A tyrosine near the C-terminus of hypoxanthine phosphoribosyltransferase from Acidobacteriota marks the target site, a patch made mostly of loops where nonpolar and charged side chains mix. The binder is an 85-residue minibinder. All structures and binding effects here are computed, and none is measured.

Target sequence: MKLSGEILIGEGRLRERVDALARAIATDTPEGTTLSVLALMDGAFVFASDLVRRLPMPVRLALVPVRSVDRGGDPSAIALPDEFPVEGADVLVVEDILDTGRTLAALRRHLLSCRPARVRIAVLLDKPARRVVNVPTEYVGFTVPDVWLVGYGLDADGLFRNLPYLTYAE

Starting binder sequence: SVIARFLEEFGGKSITAEEFKELVEALAEEFKDVGWFKSEEDYQEFLSRFFSDEFEKAYEEAKKNPKEAAREALRLLFRWFERRD

Backbone model:
């Protein structure tokens, strides 16, 4: 596996965009609200960490492996931690990539069946060329074509998640 | 995706000048469609500089095989976006 050596989205641009997303989330969130953040691992771990540390309200955070929510289309098989109550909560789902939309659409449907106050979705990358199912997504870091990016939590074969920027991998 | 189809169609072969130009144009159009170029003029300037200034150097590596062609095409685009003048 070789990197292109060229940075697509540098550390500074990532920081600026995450700041902007955090401000948008804060503007959209009523004062006095505790925000319940559900981050899908492993790919979102950098994005989620940077995003939530910029939020001004109290945050309840759960980190959930994506395979725990990607259950072959059976929403009833999705299981969330006991310490992450959904009923009445203002929920923000955080994911690294919106591509087909299947996982996020199923998760959103499941969360809505639990009678939350609200469900919103934030993604670092949107790949509309890969879309199969539309899912409402309120916060998008960057919209990109169907290229394989690594860094800032994104991997190739488990590697490169630690890069502070996004680049192309073969 | 443009790259995946390119690799499938031309895997294992040297890449002609025309094939490389078409790859660069197709990828640039994908980035344009998702808003990475500042304007139509910016997009056309990228293509103009590619065909006049960058083509021969990039093609030396790109002609070797489809993976090198894809790498070179993305390198040109990533450099363009990083400059941001």
């Amino acid at each position: 596996m070789k990197l292109s050596g060229e940075i697509l989205i540098g550390e500074g641009r990532l920081r600026e965009r995450v700041d902007a997303l955090a401000r948008a989330i804060a503007t959209d969130t009523p004062e006095g609200t505790t925000l319940s953040v559900l981050a899908l691992m492993d790919g979102a771990f950098v994005f989620a960490s940077d995003l939530v540390r910029r939020l001004p309200m109290p945050v309840r955070l759960a980190l959930v492996p994506v395979r725990s929510v990607d259950r072959g289309g059976d929403p009833s098989a999705i299981a969330l931690p006991d310490e992450f109550p959904v009923e009445g909560a203002d929920v923000l789902v955080v994911e690294d990539i919106l591509d087909t939309g299947r996982t996020l659409a199923a998760l959103r449907r499941h969360l809505l069946s639990c009678r939350p106050a609200r469900v919103r979705i934030a993604v670092l990358l949107d790949k509309p060329a890969r879309r199969v199912v539309n899912v409402p997504t309120e916060y998008v870091g960057f919209t990109v074509p169907d290229v394989w990016l690594v860094g800032y939590g994104l991997d190739a074969d488990g590697l490169f998640r630690n890069l502070p920027y996004l680049t192309y991998a073969e | 995706s443009v790259i995946a189809r390119f690799l499938e169609e031309f895997g294992g072969k040297s890449i002609t000048a025309e094939e490389f130009k078409e790859l660069v144009e197709a990828l640039a159009e994908e980035f344009k469609d998702v808003g990475w170029f500042k304007s139509e003029e910016d997009y056309q300037e990228f293509l103009s500089r590619f065909f006049s200034d960058e083509f021969e150097k990039a093609y030396e590596e790109a002609k070797k095989n489809p993976k090198e062609a894809a790498r070179e095409a993305l390198r040109l685009l990533f450099r363009w976006f990083e400059r941001r003048d």

Each trial makes substitutions in the template, the best binder so far.

Trial 1 is Asn65Asp, in a binder loop with no steady target contact. The predicted binding verdict is about neutral, and the template stays. Asp65 also finds no partner, which probably explains why the added charge is tolerated. A salt bridge between binder Arg79 and target Glu6 disappears at no evident cost.

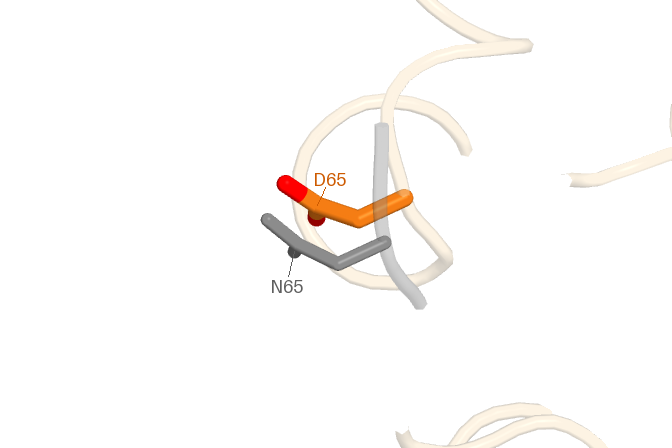
Asn65Asp, with the old side chain gray and the new one orange; target residues, blue in close-ups, are too distant to appear here. The close-ups each come from a single predicted structure, whose polar contacts are dashed; the description keeps to bonds found in a majority of the models.

Trial 2 is Trp36Met. From a binder loop, the tryptophan rests against target Leu8, Ile9, Arg13 and Val144 and hydrogen-bonds to the backbone of Thr143. The variant is predicted to be strongly destabilizing for binding and is dropped. No reliable bound arrangement emerges. Methionine is hydrophobic, but it probably cannot replace the broad indole ring and its NH donor.

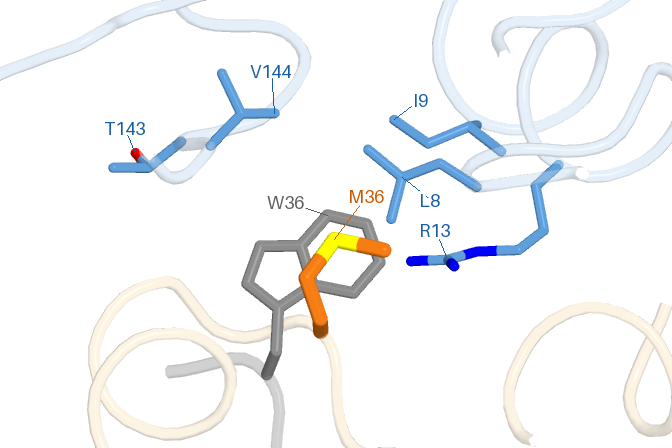
Trp36Met with target Leu8, Ile9, Arg13, Thr143 and Val144.

Trial 3 is Lys13Gln + Trp36Met + Asp42Asn. Of the three original residues, only Trp36 steadily touches the target, at the patch around Leu8 and Val144. Swapped into the template, the set severely impairs modelled binding and is discarded. The binder again cannot be placed with confidence. Losing the tryptophan seems explanation enough, and the other substitutions do not rescue it.

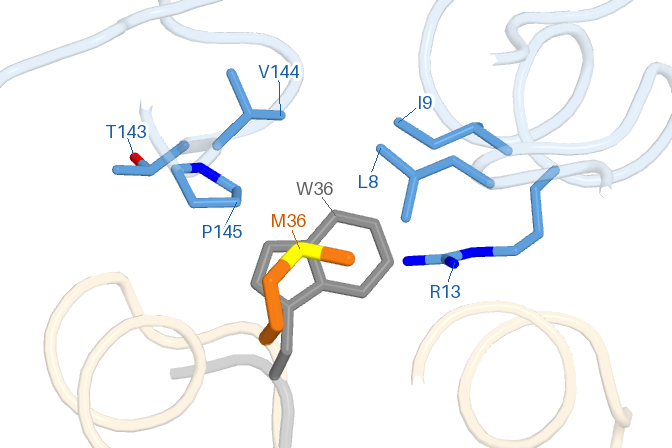
Trp36Met with target Leu8, Ile9, Arg13 and Thr143 to Pro145.

Trial 4 is Val34Thr, in binder helix 2, where valine lies against target Thr143 and Val144. Computed binding is much weaker, so valine stays. The complex is too uncertain for its contacts to be read. Threonine has nearly the same shape but trades a methyl for a hydroxyl, suggesting that this spot needs a nonpolar surface.

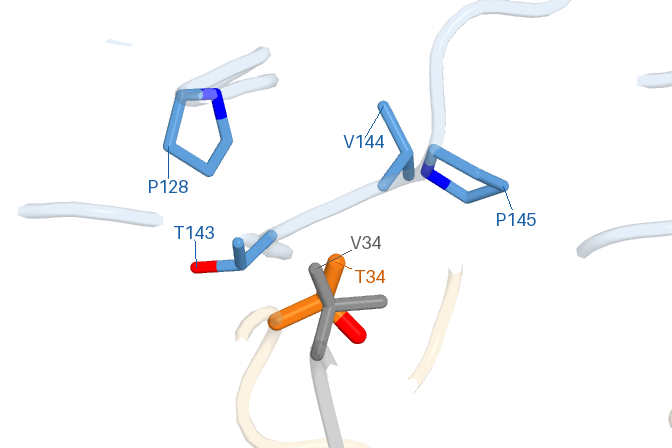
Val34Thr with target Pro128, Thr143, Val144 and Pro145.

Trial 5 is Ile3Gln + Asn65Asp + Glu82Arg. Binder Ile3, in helix 1, grazes target Val147 and Tyr168. Binder Asn65 has no partner, and Glu82, in helix 5, sits near the like charge of target Glu6. The predicted verdict on binding is favorable, and this becomes the template. Gln3 hydrogen-bonds to the target backbone at Asp146, Arg82 leans on target Ile7, and binder Phe78 now reaches target Thr167. Both the new hydrogen bond and relief of charge repulsion may help, but their shares cannot be separated.

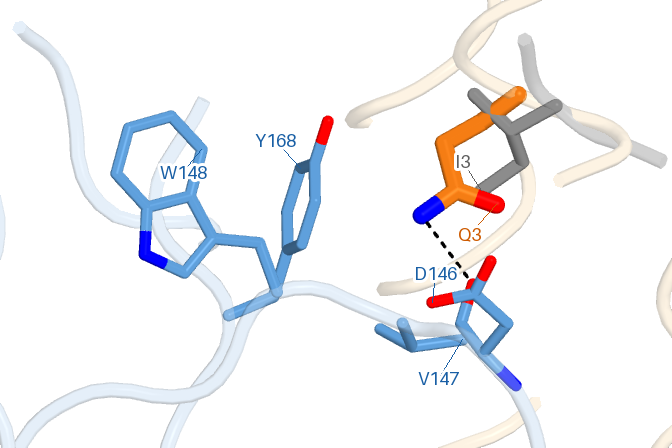
Ile3Gln with target Asp146, Val147, Trp148 and Tyr168.

Trial 6 is Ala70Val, in helix 5, where alanine only brushes target Tyr168. The change is predicted to stabilize binding and is carried forward. Val70 packs against the tyrosine, while binder Gln3 and Leu7 gain contact with target Trp148, and Gln3 hydrogen-bonds to its backbone. The extra methyl groups probably fill a gap beside the tyrosine ring and may help helix 1 settle.

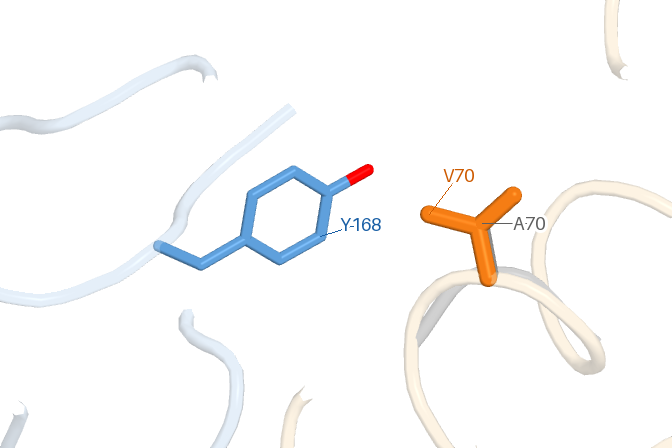
Ala70Val with target Tyr168.

Trial 7 is Val34His + Phe78Leu + Arg79Asn. In the template, Val34 touches target Pro128 and Thr143 to Pro145. On helix 5, Phe78 spans target Glu6, Ile7, Leu8, Thr167 and Tyr168, and Arg79 lies against target Glu6. Together the substitutions greatly impair predicted binding and are dropped. No dependable model of the complex results. A bulky, polar histidine at 34 could be responsible, in line with the threonine result, but so could the shorter side chains on helix 5.

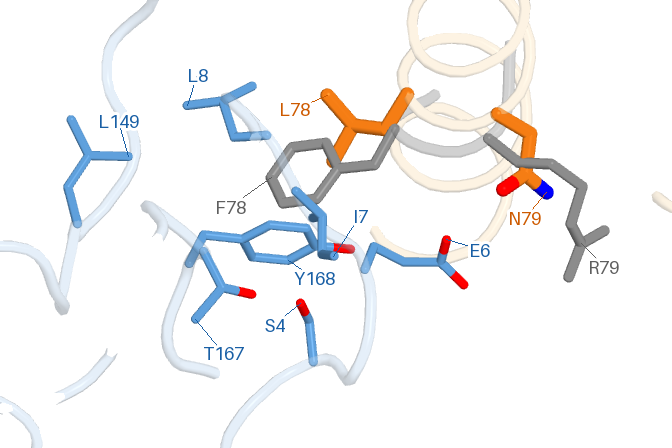
Phe78Leu + Arg79Asn with target residues including Glu6, Ile7, Leu8, Thr167 and Tyr168.

Trial 8 is Glu30Leu + Trp36Gln. Glu30, in binder helix 2, rests on target Pro145, and Trp36 covers its usual patch. Computed binding is weaker, and the template stands. The binder docks differently, with Leu30 against target Ile9, Phe142 and Val144, and Gln36 without a lasting contact. The leucine seems to take over some of the nonpolar surface that tryptophan vacates, without making up the loss.

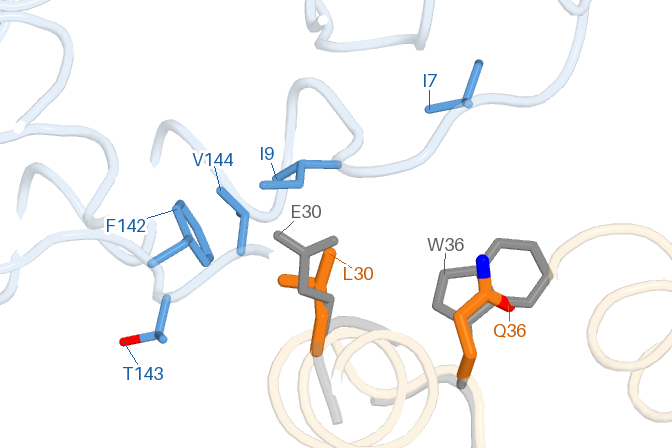
Glu30Leu + Trp36Gln, with the old binder overlaid on the new pose, beside target Ile7, Ile9 and Phe142 to Val144.

Trial 9 is Arg71Lys + Leu74Phe, both in helix 5. Both original residues touch target Tyr168, and the arginine also meets target Ser4 and forms a salt bridge with Glu170. The predicted binding verdict is unfavorable, so neither is kept. Lys71 lacks the bridge and only skims target Ser4 and Tyr168. Phe74 contacts target Val147 and Tyr168, binder Phe78 loses target Thr167, and binder Gln3 moves its hydrogen bond from target Trp148 to Asp146. Lysine's shorter reach or crowding by the new ring could explain the result.

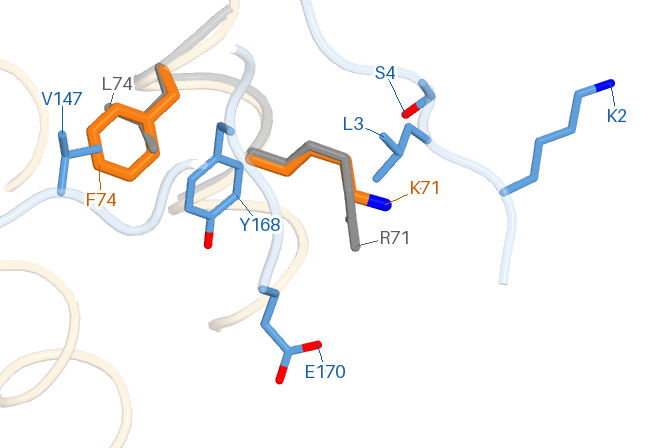
Arg71Lys + Leu74Phe with target residues including Ser4, Val147, Tyr168 and Glu170.

Trial 10 is Ala17Leu + Asp85Glu. Ala17, in helix 2, has no steady target contact, while the binder's terminal Asp85 forms a salt bridge with target Arg13. The pair is modelled as stabilizing for binding and joins the template. Glu85 keeps the bridge, and Leu17 stays off the interface. Binder Ala4 gains contact with target Trp148 and binder Leu74 with target Val147, while Gln3 shifts its hydrogen bond to the target's Asp146 backbone. A longer acid may bridge more comfortably, or leucine may firm up the fold, but the contacts do not settle the cause.

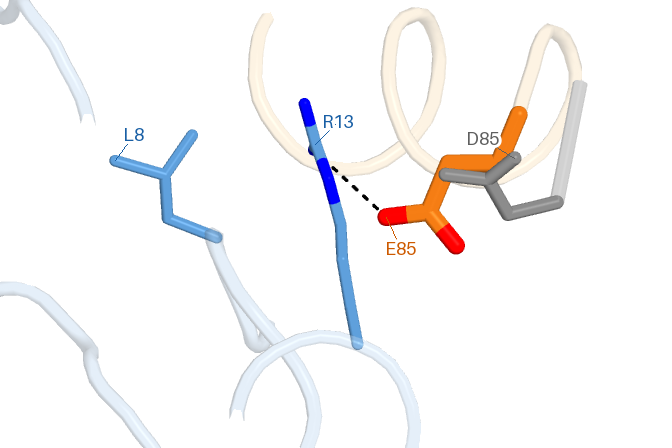
Asp85Glu with target Leu8 and Arg13.

Trial 11 is Tyr43Phe + Leu77Ile + Phe78Val. Only Phe78 steadily touches the target, spanning Glu6 to Leu8 as well as Thr167 and Tyr168. Placed in the template, the set sharply impairs predicted binding and is discarded. Val78 retains only target Leu8 and Tyr168, and helix 1 loses its hydrogen bond to target Asp146 and some packing on Trp148. Loss of the phenyl ring is the likeliest cause, although Phe43 and Ile77, still off the interface, could disturb the fold.

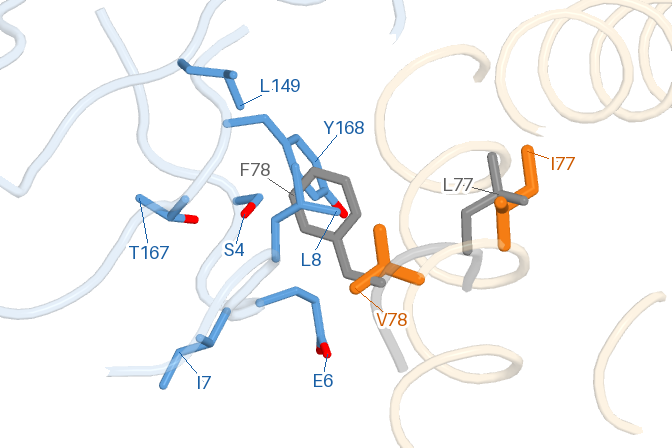
Leu77Ile + Phe78Val with target residues including Glu6, Ile7, Leu8, Thr167 and Tyr168.

Trial 12 is Gly11Lys + Trp36Met + Tyr43Phe. Binder Gly11, in a loop, and Tyr43, in helix 3, lack target partners, while Trp36 holds its patch and its bond to target Thr143. Computed binding is far weaker, and the template is unchanged. The binder's placement is unresolved. As in earlier trials, the missing indole could account for this.

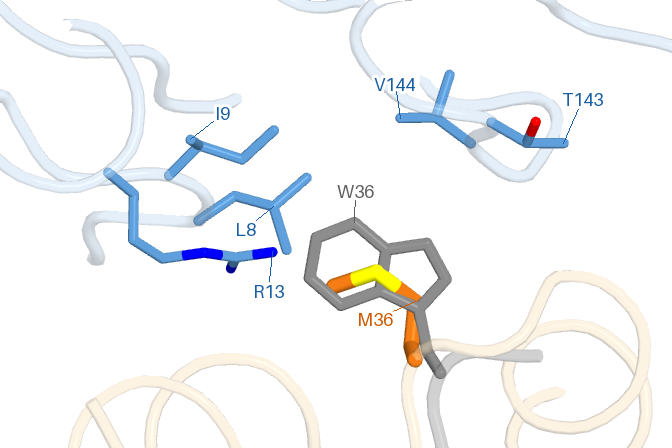
Trp36Met beside target Leu8, Ile9, Arg13, Thr143 and Val144.

Trial 13 is Trp36Met + Phe78Val, replacing two aromatic residues whose contacts meet at target Leu8. The predicted verdict on binding is strongly unfavorable, and the pair is dropped. Met36 touches target Leu8, Val144 and Pro145 but makes no bond to Thr143, and Val78 reaches only target Leu8 and Tyr168. Helix 1 also comes off target Trp148. New contacts, including a salt bridge from binder Arg75 to target Glu6, apparently cannot offset the lost packing.

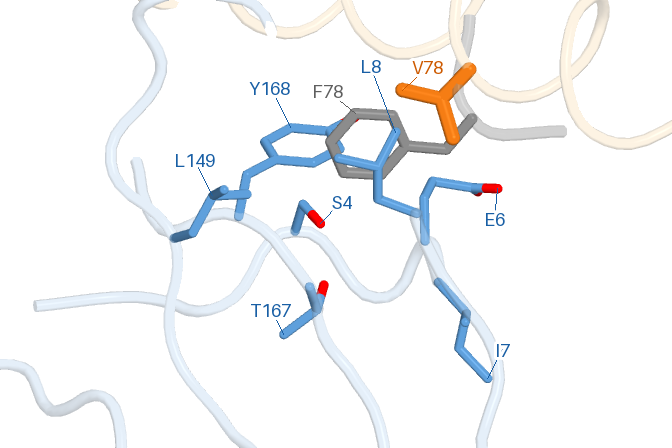
Phe78Val with target residues including Glu6, Ile7, Leu8, Thr167 and Tyr168.

Trial 14 is Trp36Met alone, now in the current template, where tryptophan still contacts target Leu8, Ile9, Arg13, Thr143 and Val144. The variant is predicted to be highly destabilizing for binding and is not kept. Met36 holds only target Leu8, and binder Ala4 loses target Trp148. The gains made elsewhere do not seem to make the indole dispensable.

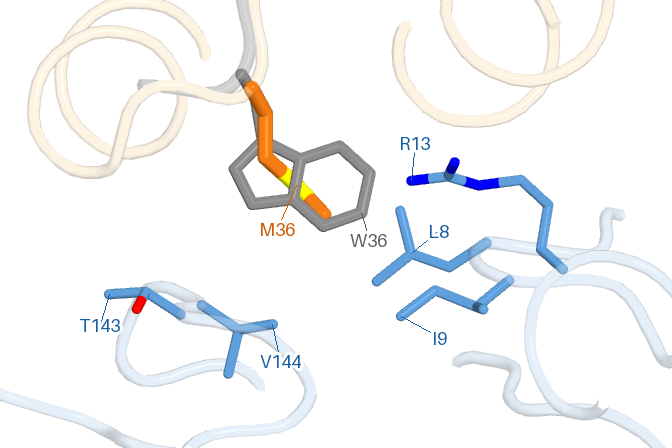
Trp36Met among target Leu8, Ile9, Arg13, Thr143 and Val144.

Trial 15 is Glu9Lys, at a helix 1 position with no lasting target contact. Swapped in, it leaves predicted binding essentially unaltered, so the template stays. Lys9 has no partner either, and the reversed charge is probably too remote to matter. Binder Ala4 again loses target Trp148, suggesting that this contact is minor.

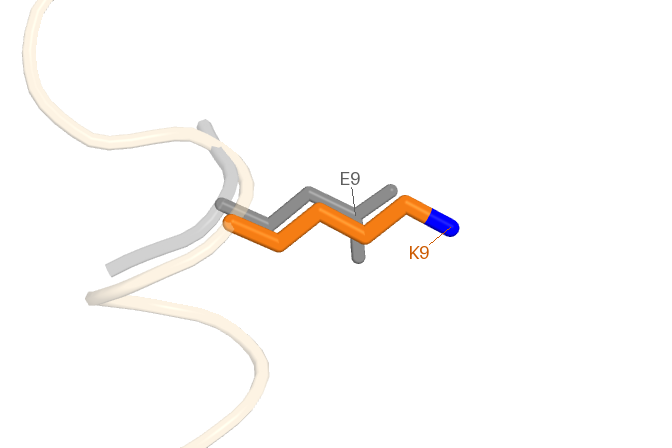
Glu9Lys, with no target residue near enough to draw.

Trial 16 is Trp36Met + Glu56Leu + Phe78Val. Both binder aromatics rest on target Leu8 and its surroundings, while Glu56, in helix 4, is off the interface. Computed binding is much weaker, and the set is discarded. Met36 keeps only target Leu8, Val78 touches target Glu6, Leu8 and Tyr168, and Leu56 finds no partner. Helix 1 releases target Trp148. Removing both rings is again the probable cause.

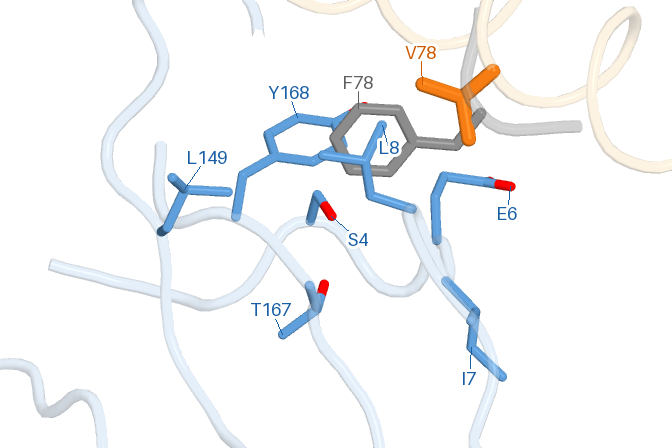
Phe78Val beside target residues including Glu6, Leu8, Leu149 and Tyr168.

Trial 17 is Leu74Thr + Glu85Arg. Binder Leu74 sits against target Val147 and Tyr168, and binder Glu85 pairs with target Arg13. The predicted binding verdict is very unfavorable, and the template stands. No trustworthy pose is available to inspect. Threonine would offer less nonpolar surface, and arginine would turn a salt bridge into a repulsion, so either or both may be responsible.

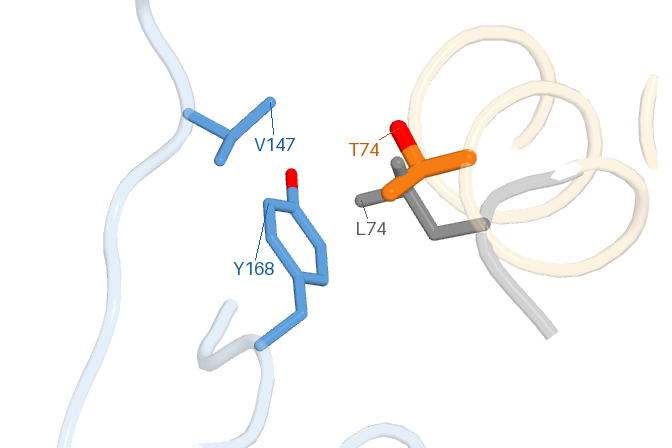
Leu74Thr with target Val147 and Tyr168.

The best design overall is the template from trial 10, which is predicted to bind far better than the start. It carries Ile3Gln + Ala17Leu + Asn65Asp + Ala70Val + Glu82Arg + Asp85Glu.

Final binder sequence: SVQARFLEEFGGKSITLEEFKELVEALAEEFKDVGWFKSEEDYQEFLSRFFSDEFEKAYEEAKKDPKEAVREALRLLFRWFRRRE

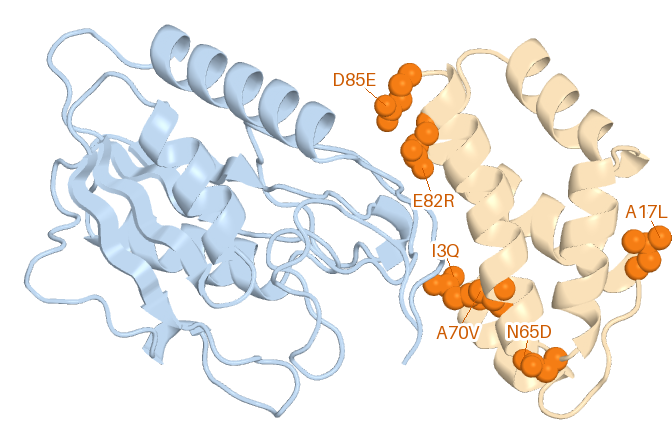
The whole final complex, with the target pale blue, the binder pale orange and the side chains that differ from the start as orange spheres.

The predictions favor a binder that sets two aromatic side chains around target Leu8. The firmest preference is tryptophan at binder position 36, which combines broad packing with a hydrogen bond to the target's Thr143 backbone. Phenylalanine at 78 links the target's two terminal segments and also appears important, though it is never changed alone. Aliphatic residues complete the binder's contact surface: valine at 34 against target Thr143 to Pro145, valine rather than alanine at 70 against target Tyr168 and, less certainly, leucine at 74 on the same tyrosine.

At the rim, the favored designs have binder Gln3 bonding to the target backbone, Arg71 near target Ser4 and Tyr168, Arg82 in place of an acid near target Glu6, and Glu85 facing target Arg13. These preferences all come from combined substitutions and are more tentative. Charge changes at binder positions 9 and 65 make little predicted difference. The predictions argue against shrinking either aromatic residue or making position 34 polar, and against combining a small polar residue at 74 with a positive charge at 85.